Client: Which surface does this antibody Fv cover on its target, a bacterial carrier domain-containing protein?

Consultant: It spans short helices and their connecting loops, where acidic side chains border a small hydrophobic patch. The structures and binding effects we discuss all come from computer models, not measurements.

Client: Here is the target sequence: MNDEAILERLQEIMADVFDEDDLVVTRDTTAEDVEEWDSLSHIRLMVAIEREFNVKFTNAEIESLESVGDLVDKLKAKTS

And here is the starting antibody, numbered sequentially along each chain: VH: EVQLVESGGGLVQPGGSLRLSCAASGFTFSRYAMTWVRQAPGKGLEWVSVITLKGSTYYADSVKGRFTISRHNSKNTLFLQMNSLRAEDTAVYYCARENGPFFTMVWGQGTTVTVSS VL: DIQMTQSPSSLSASVGDRVTITCRASQSIGINLNWYQQKPGKAPKLLIFAVSYLKTGAPSRFSGSGSGTDFTLTISSLQPEDFATYYCQQFKKYKESTFGQGTKLEIK

Each mutant is compared with the baseline, the best design so far. Heavy Thr52 hydrogen-bonds to target Glu32, and heavy Phe102 rests against target Ser39, His42, Ile43, Ile62 and Glu63. How would heavy Thr52Asn + Phe102Glu change the interaction?

Consultant: It is predicted to weaken it greatly, and no reliable pose emerges. A carboxylate probably suits that partly hydrophobic site beside Glu63 poorly, although either replacement could be responsible.

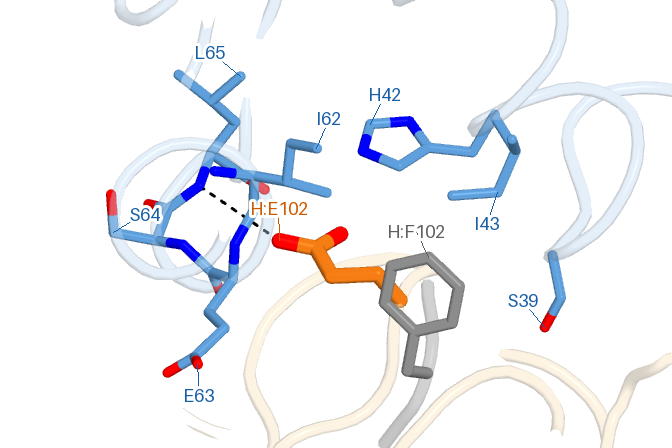
Heavy Phe102Glu near target Ser39, His42, Ile43, Ile62 and Glu63, with the old side chain gray, the new one orange and target residues blue. Only one of the repeated predictions is pictured each time, with dashes for its possible hydrogen bonds; the discussion ignores those that don't recur across predictions.

Client: Light Phe49, a framework residue, lies against target Asn59, Ile62 and Glu63. Which way does Phe49Ile shift affinity?

Consultant: Sharply downward, by prediction. The binding position becomes uncertain, so there are no contacts to read. Perhaps branched isoleucine cannot cover the same surface as a flat ring.

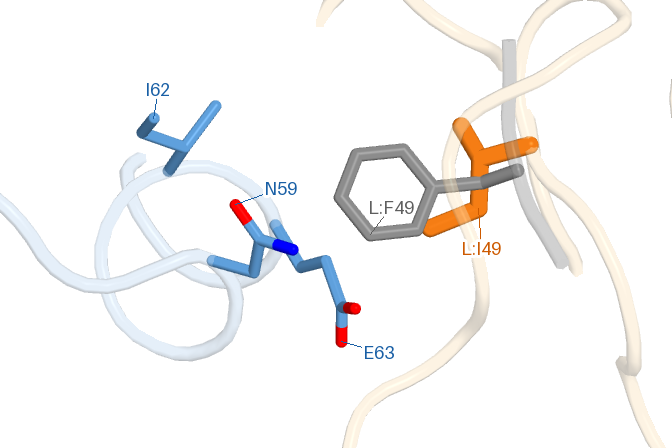
Light Phe49Ile with target Asn59, Ile62 and Glu63.

Client: Heavy Leu53, in CDR-H2, leans on target Glu32. Does Leu53Arg compromise recognition?

Consultant: No, predicted recognition improves. Arginine hydrogen-bonds to target Thr30 and the backbone of Asp28, and also packs against Thr30. A long, positive hydrogen-bond donor plausibly suits this acidic edge better than leucine. This mutant becomes the baseline.

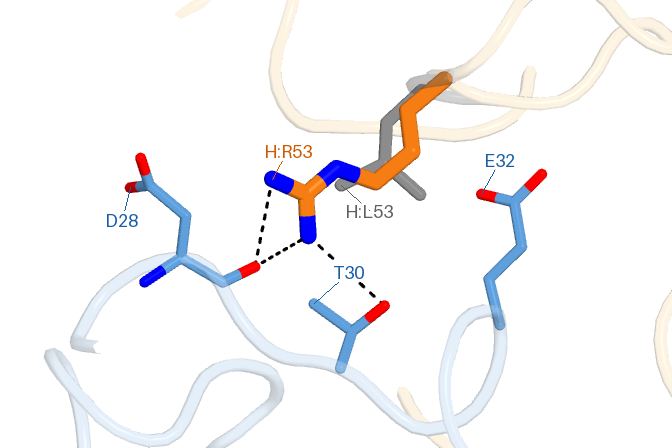
Heavy Leu53Arg with target Asp28, Thr30 and Glu32.

Client: Light Ala50 grazes target Ile43, while light Tyr94 packs against target Ala31 and Glu32 and hydrogen-bonds to the Glu32 backbone. Does light Ala50Ile + Tyr94Ser strengthen binding?

Consultant: No, modelled binding gets much weaker. The isoleucine does pack against Ile43, but the serine makes no lasting contact. Losing tyrosine's reach is a likely cause, though crowding at light position 50 could also contribute.

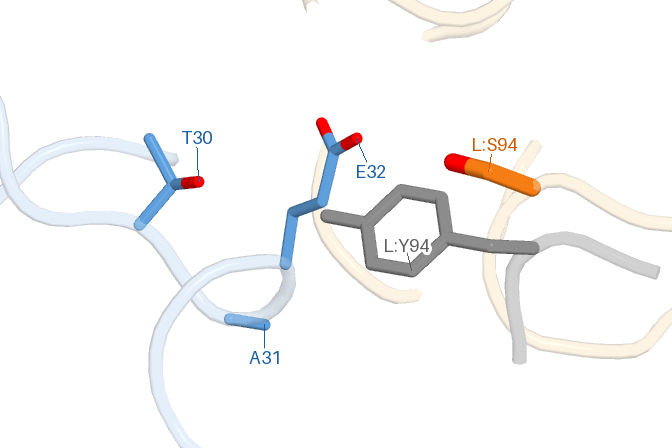
Light Tyr94Ser with target Thr30, Ala31 and Glu32.

Client: With heavy Arg53 in place, light Phe49 still meets target Asn59, Ile62 and Glu63. How would Phe49Ile change the interaction now?

Consultant: It is again expected to weaken it greatly. Isoleucine retains only Glu63, and the pose shifts. Heavy Thr104 leaves Glu63, while light Thr56 trades its bond to the target's Ala60 backbone for bonds to Glu63. The ring seems to help seat the whole antibody.

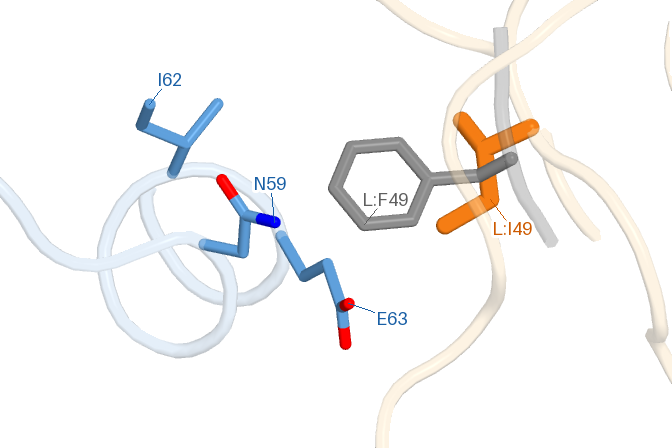
Light Phe49Ile on the heavy Arg53 background, with target Asn59, Ile62 and Glu63.

Client: In CDR-H3, heavy Glu98 has no steady partner on the target, and heavy Phe102 covers the patch around target His42 and Ile62. Which direction does affinity take with Glu98Ile + Phe102Leu?

Consultant: Upward, in the prediction. Leucine keeps target Ser39, His42 and Ile62 but gives up Ile43 and Glu63, and isoleucine just brushes target Glu66. Heavy Arg53 and Lys54 gain backbone hydrogen bonds to Glu32, while some packing elsewhere disappears. Removing a negative charge near an acidic target may help, as may leucine's fit, but the effects cannot be separated. Both join heavy Arg53 in the baseline.

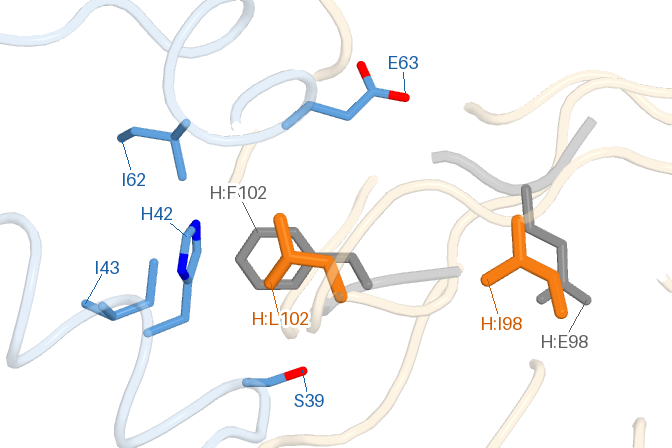
Heavy Glu98Ile + Phe102Leu with target Ser39, His42, Ile43, Ile62 and Glu63.

Client: Heavy Arg31 forms a salt bridge with target Asp70 in this baseline. Does Arg31Ser compromise recognition?

Consultant: No, computed recognition is essentially unaffected. Serine only skims target Glu66, and the bridge disappears, along with those new backbone bonds to Glu32. The bridge may be worth little because water competes for both charges. The baseline stays.

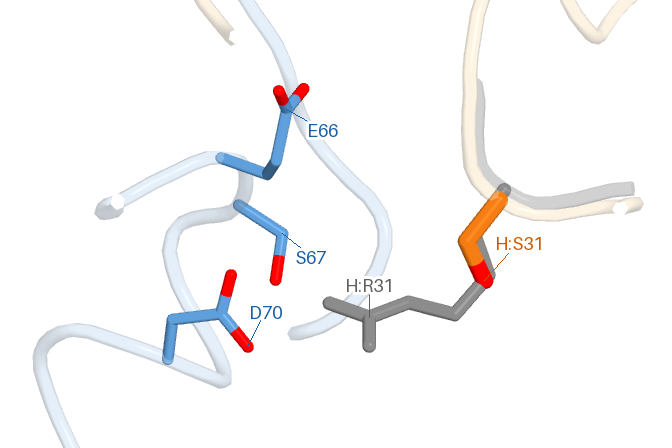
Heavy Arg31Ser with target Glu66, Ser67 and Asp70.

Client: Light Tyr53 sits against target Ile43 and Ile62. Does Tyr53Phe strengthen binding?

Consultant: No, predicted binding stays about the same, so we keep tyrosine. Phenylalanine holds both isoleucines and adds target Asn59, suggesting that the hydroxyl is dispensable. Light Asn32 loses its hydrogen bond to target Asp38 without an evident cost.

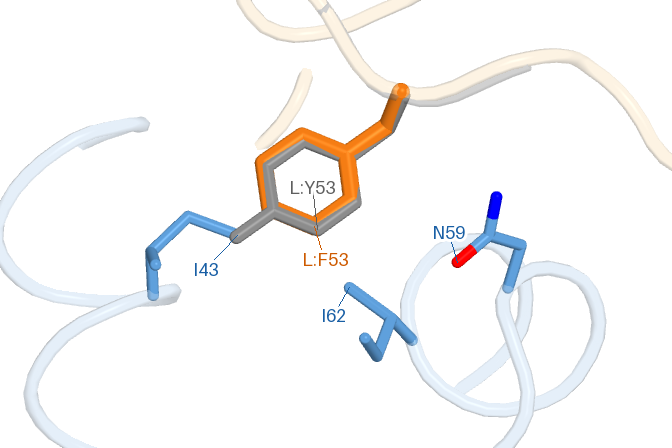
Light Tyr53Phe with target Ile43, Asn59 and Ile62.

Client: Heavy Gly100 hydrogen-bonds through its backbone to target Glu66, and heavy Pro101 nestles against target Ala31, Trp37 and His42. How would Gly100Asp + Pro101Ala change the interaction?

Consultant: The models suggest little change. Aspartate preserves the backbone bond and adds packing and a hydrogen bond to target Thr30, but brings its charge close to Glu32 and Glu66. Alanine keeps Trp37 and His42. Gains and repulsion may cancel, and neither replacement is carried forward.

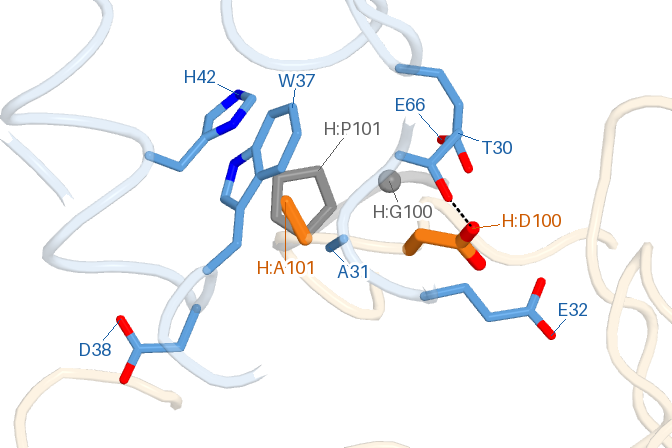
Heavy Gly100Asp + Pro101Ala with target Thr30, Ala31, Glu32, Trp37, His42 and Glu66.

Client: Take heavy Pro101 again, on Ala31, Trp37 and His42, together with light Phe91, which has only slight contact with target Ser39. Where does heavy Pro101Thr + light Phe91His move affinity?

Consultant: Predicted affinity drops. Yet threonine hydrogen-bonds to the Trp37 backbone, and histidine to Ser39. Burying polar groups may cost more than these bonds repay, but the pair does not show which replacement is at fault.

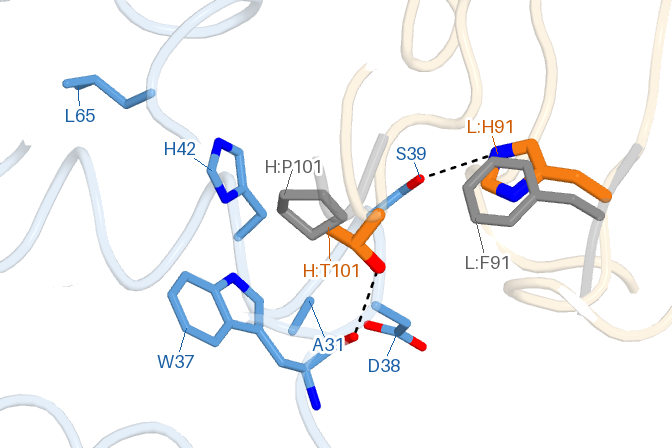
Heavy Pro101Thr + light Phe91His with target Ala31, Trp37, Asp38, Ser39 and His42.

Client: Light Ile31 touches target Ser39 and Leu40, and light Lys95 has no consistent contact. Does Ile31Val + Lys95Arg compromise recognition?

Consultant: No, recognition is expected to stay much the same. Valine keeps both contacts, and arginine forms a salt bridge with target Glu35. Even on an acidic target, an extra ion pair apparently need not help. We keep the baseline.

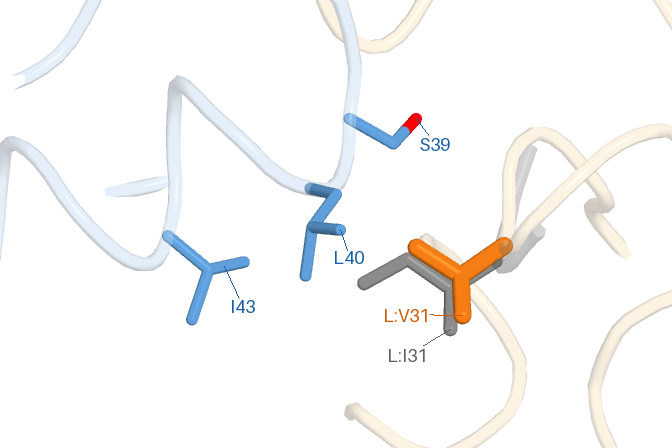
Light Ile31Val with target Ser39, Leu40 and Ile43.

Client: Heavy Thr52 packs against and hydrogen-bonds to target Glu32, while heavy Leu102 meets target Ser39, His42 and Ile62. Does Thr52Val + Leu102Ile strengthen binding?

Consultant: No, modelled binding hardly moves, and neither is adopted. Valine keeps the packing without the hydrogen bond. Isoleucine contacts Ser39 and Glu63, and heavy Pro101 gains a backbone bond with Ser39. Both sites seem to accept hydrophobic residues of similar size, at least together.

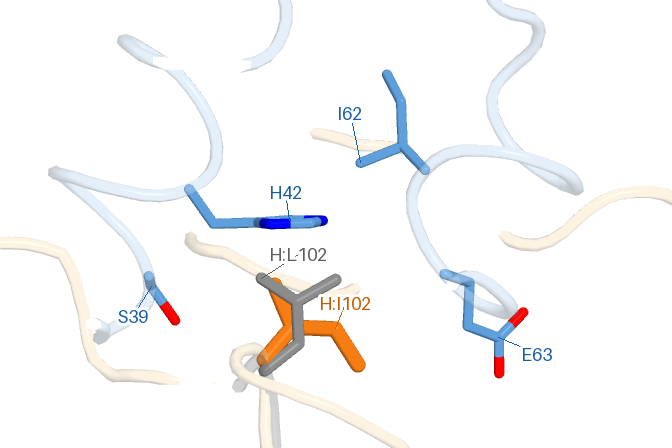
Heavy Leu102Ile with target Ser39, His42, Ile62 and Glu63.

Client: Light Phe91 only brushes target Ser39. How would Phe91Leu alone change the interaction?

Consultant: It is predicted to weaken it. Leucine brushes Ser39 just as lightly, so direct contact doesn't explain the result. Light Asn32 loses both its packing and its hydrogen bond with target Asp38, though that bond also vanishes in neutral mutants. The phenyl ring may support the neighboring loops, which would fit the histidine mutant too.

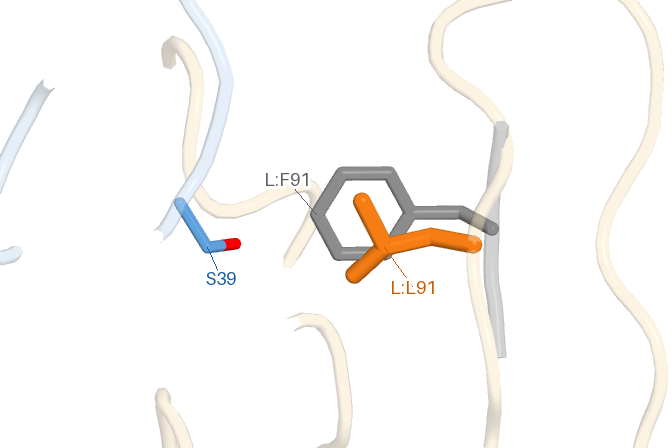
Light Phe91Leu with target Ser39.

Client: Heavy Gly100 has that backbone hydrogen bond to target Glu66. Which way does Gly100Pro shift affinity?

Consultant: Downward, according to the models. Proline makes only glancing contact with target Ala31 and Glu66, and the bond is gone, although heavy Tyr32 gains one to Glu66. Proline lacks a backbone NH and restricts the loop. That probably matters more than size, since the aspartate mutant keeps the bond and is tolerated.

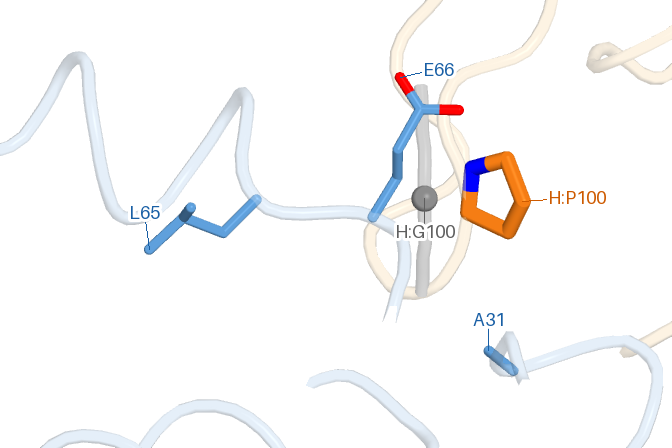
Heavy Gly100Pro with target Ala31, Leu65 and Glu66.

Client: Light Asn32 hydrogen-bonds to target Asp38 and Ser39, including the Ser39 backbone, and light Thr56 bonds to the backbone of target Ala60. Does Asn32Gly + Thr56Ile compromise recognition?

Consultant: Yes, predicted recognition suffers. Glycine hardly reaches Ser39, and isoleucine merely packs against Ala60. New packing elsewhere apparently fails to make up for the lost hydrogen bonds, though either site could account for the decline.

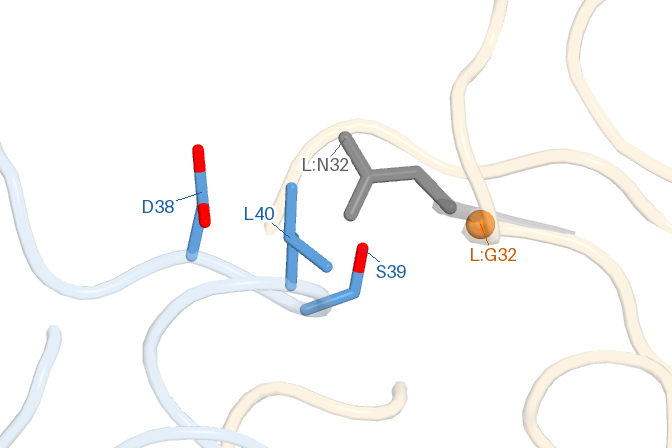
Light Asn32Gly with target Asp38, Ser39 and Leu40.

Client: Which design comes out best overall?

Consultant: The one with heavy Leu53Arg + Glu98Ile + Phe102Leu and the original light chain. It is predicted to bind far better than the start, with a confidently modelled interface. Its sequence is: VH: EVQLVESGGGLVQPGGSLRLSCAASGFTFSRYAMTWVRQAPGKGLEWVSVITRKGSTYYADSVKGRFTISRHNSKNTLFLQMNSLRAEDTAVYYCARINGPLFTMVWGQGTTVTVSS VL: DIQMTQSPSSLSASVGDRVTITCRASQSIGINLNWYQQKPGKAPKLLIFAVSYLKTGAPSRFSGSGSGTDFTLTISSLQPEDFATYYCQQFKKYKESTFGQGTKLEIK

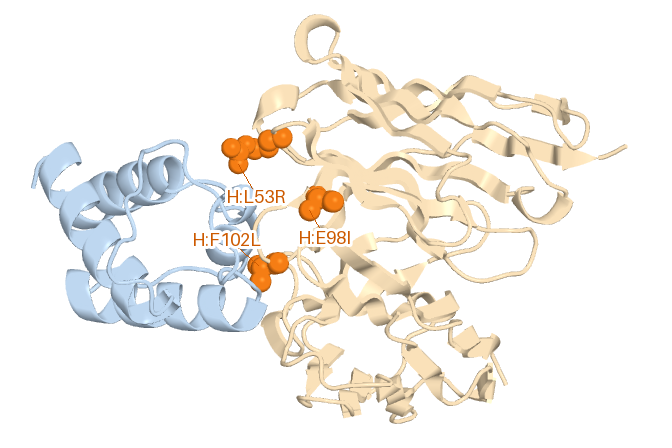
The final complex, with the target pale blue, the antibody pale orange and side chains that differ from the start as orange spheres.

Client: So what does this target want from a binder?

Consultant: The predictions favor hydrophobic cover over the target's His42, Ile43 and Ile62 region. That means phenylalanine at light 49, an aromatic ring at light 53, and a nonpolar residue at heavy 102, where leucine accompanies isoleucine at heavy 98 in the best design. They also favor phenylalanine at light 91, despite its slight contact.

Around that patch, they favor arginine at heavy 53 reaching target Thr30, and a backbone at heavy 100 that can hydrogen-bond to target Glu66. Paired replacements suggest, less firmly, keeping light Tyr94 against target Glu32, light Asn32 at target Ser39, and light Thr56 at target Ala60.

They disfavor isoleucine at light 49, leucine at light 91, proline at heavy 100 and probably an acid at heavy 102. Salt bridges from heavy 31 or light 95 bring no clear predicted benefit, so positive charge seems to help only where it is well placed.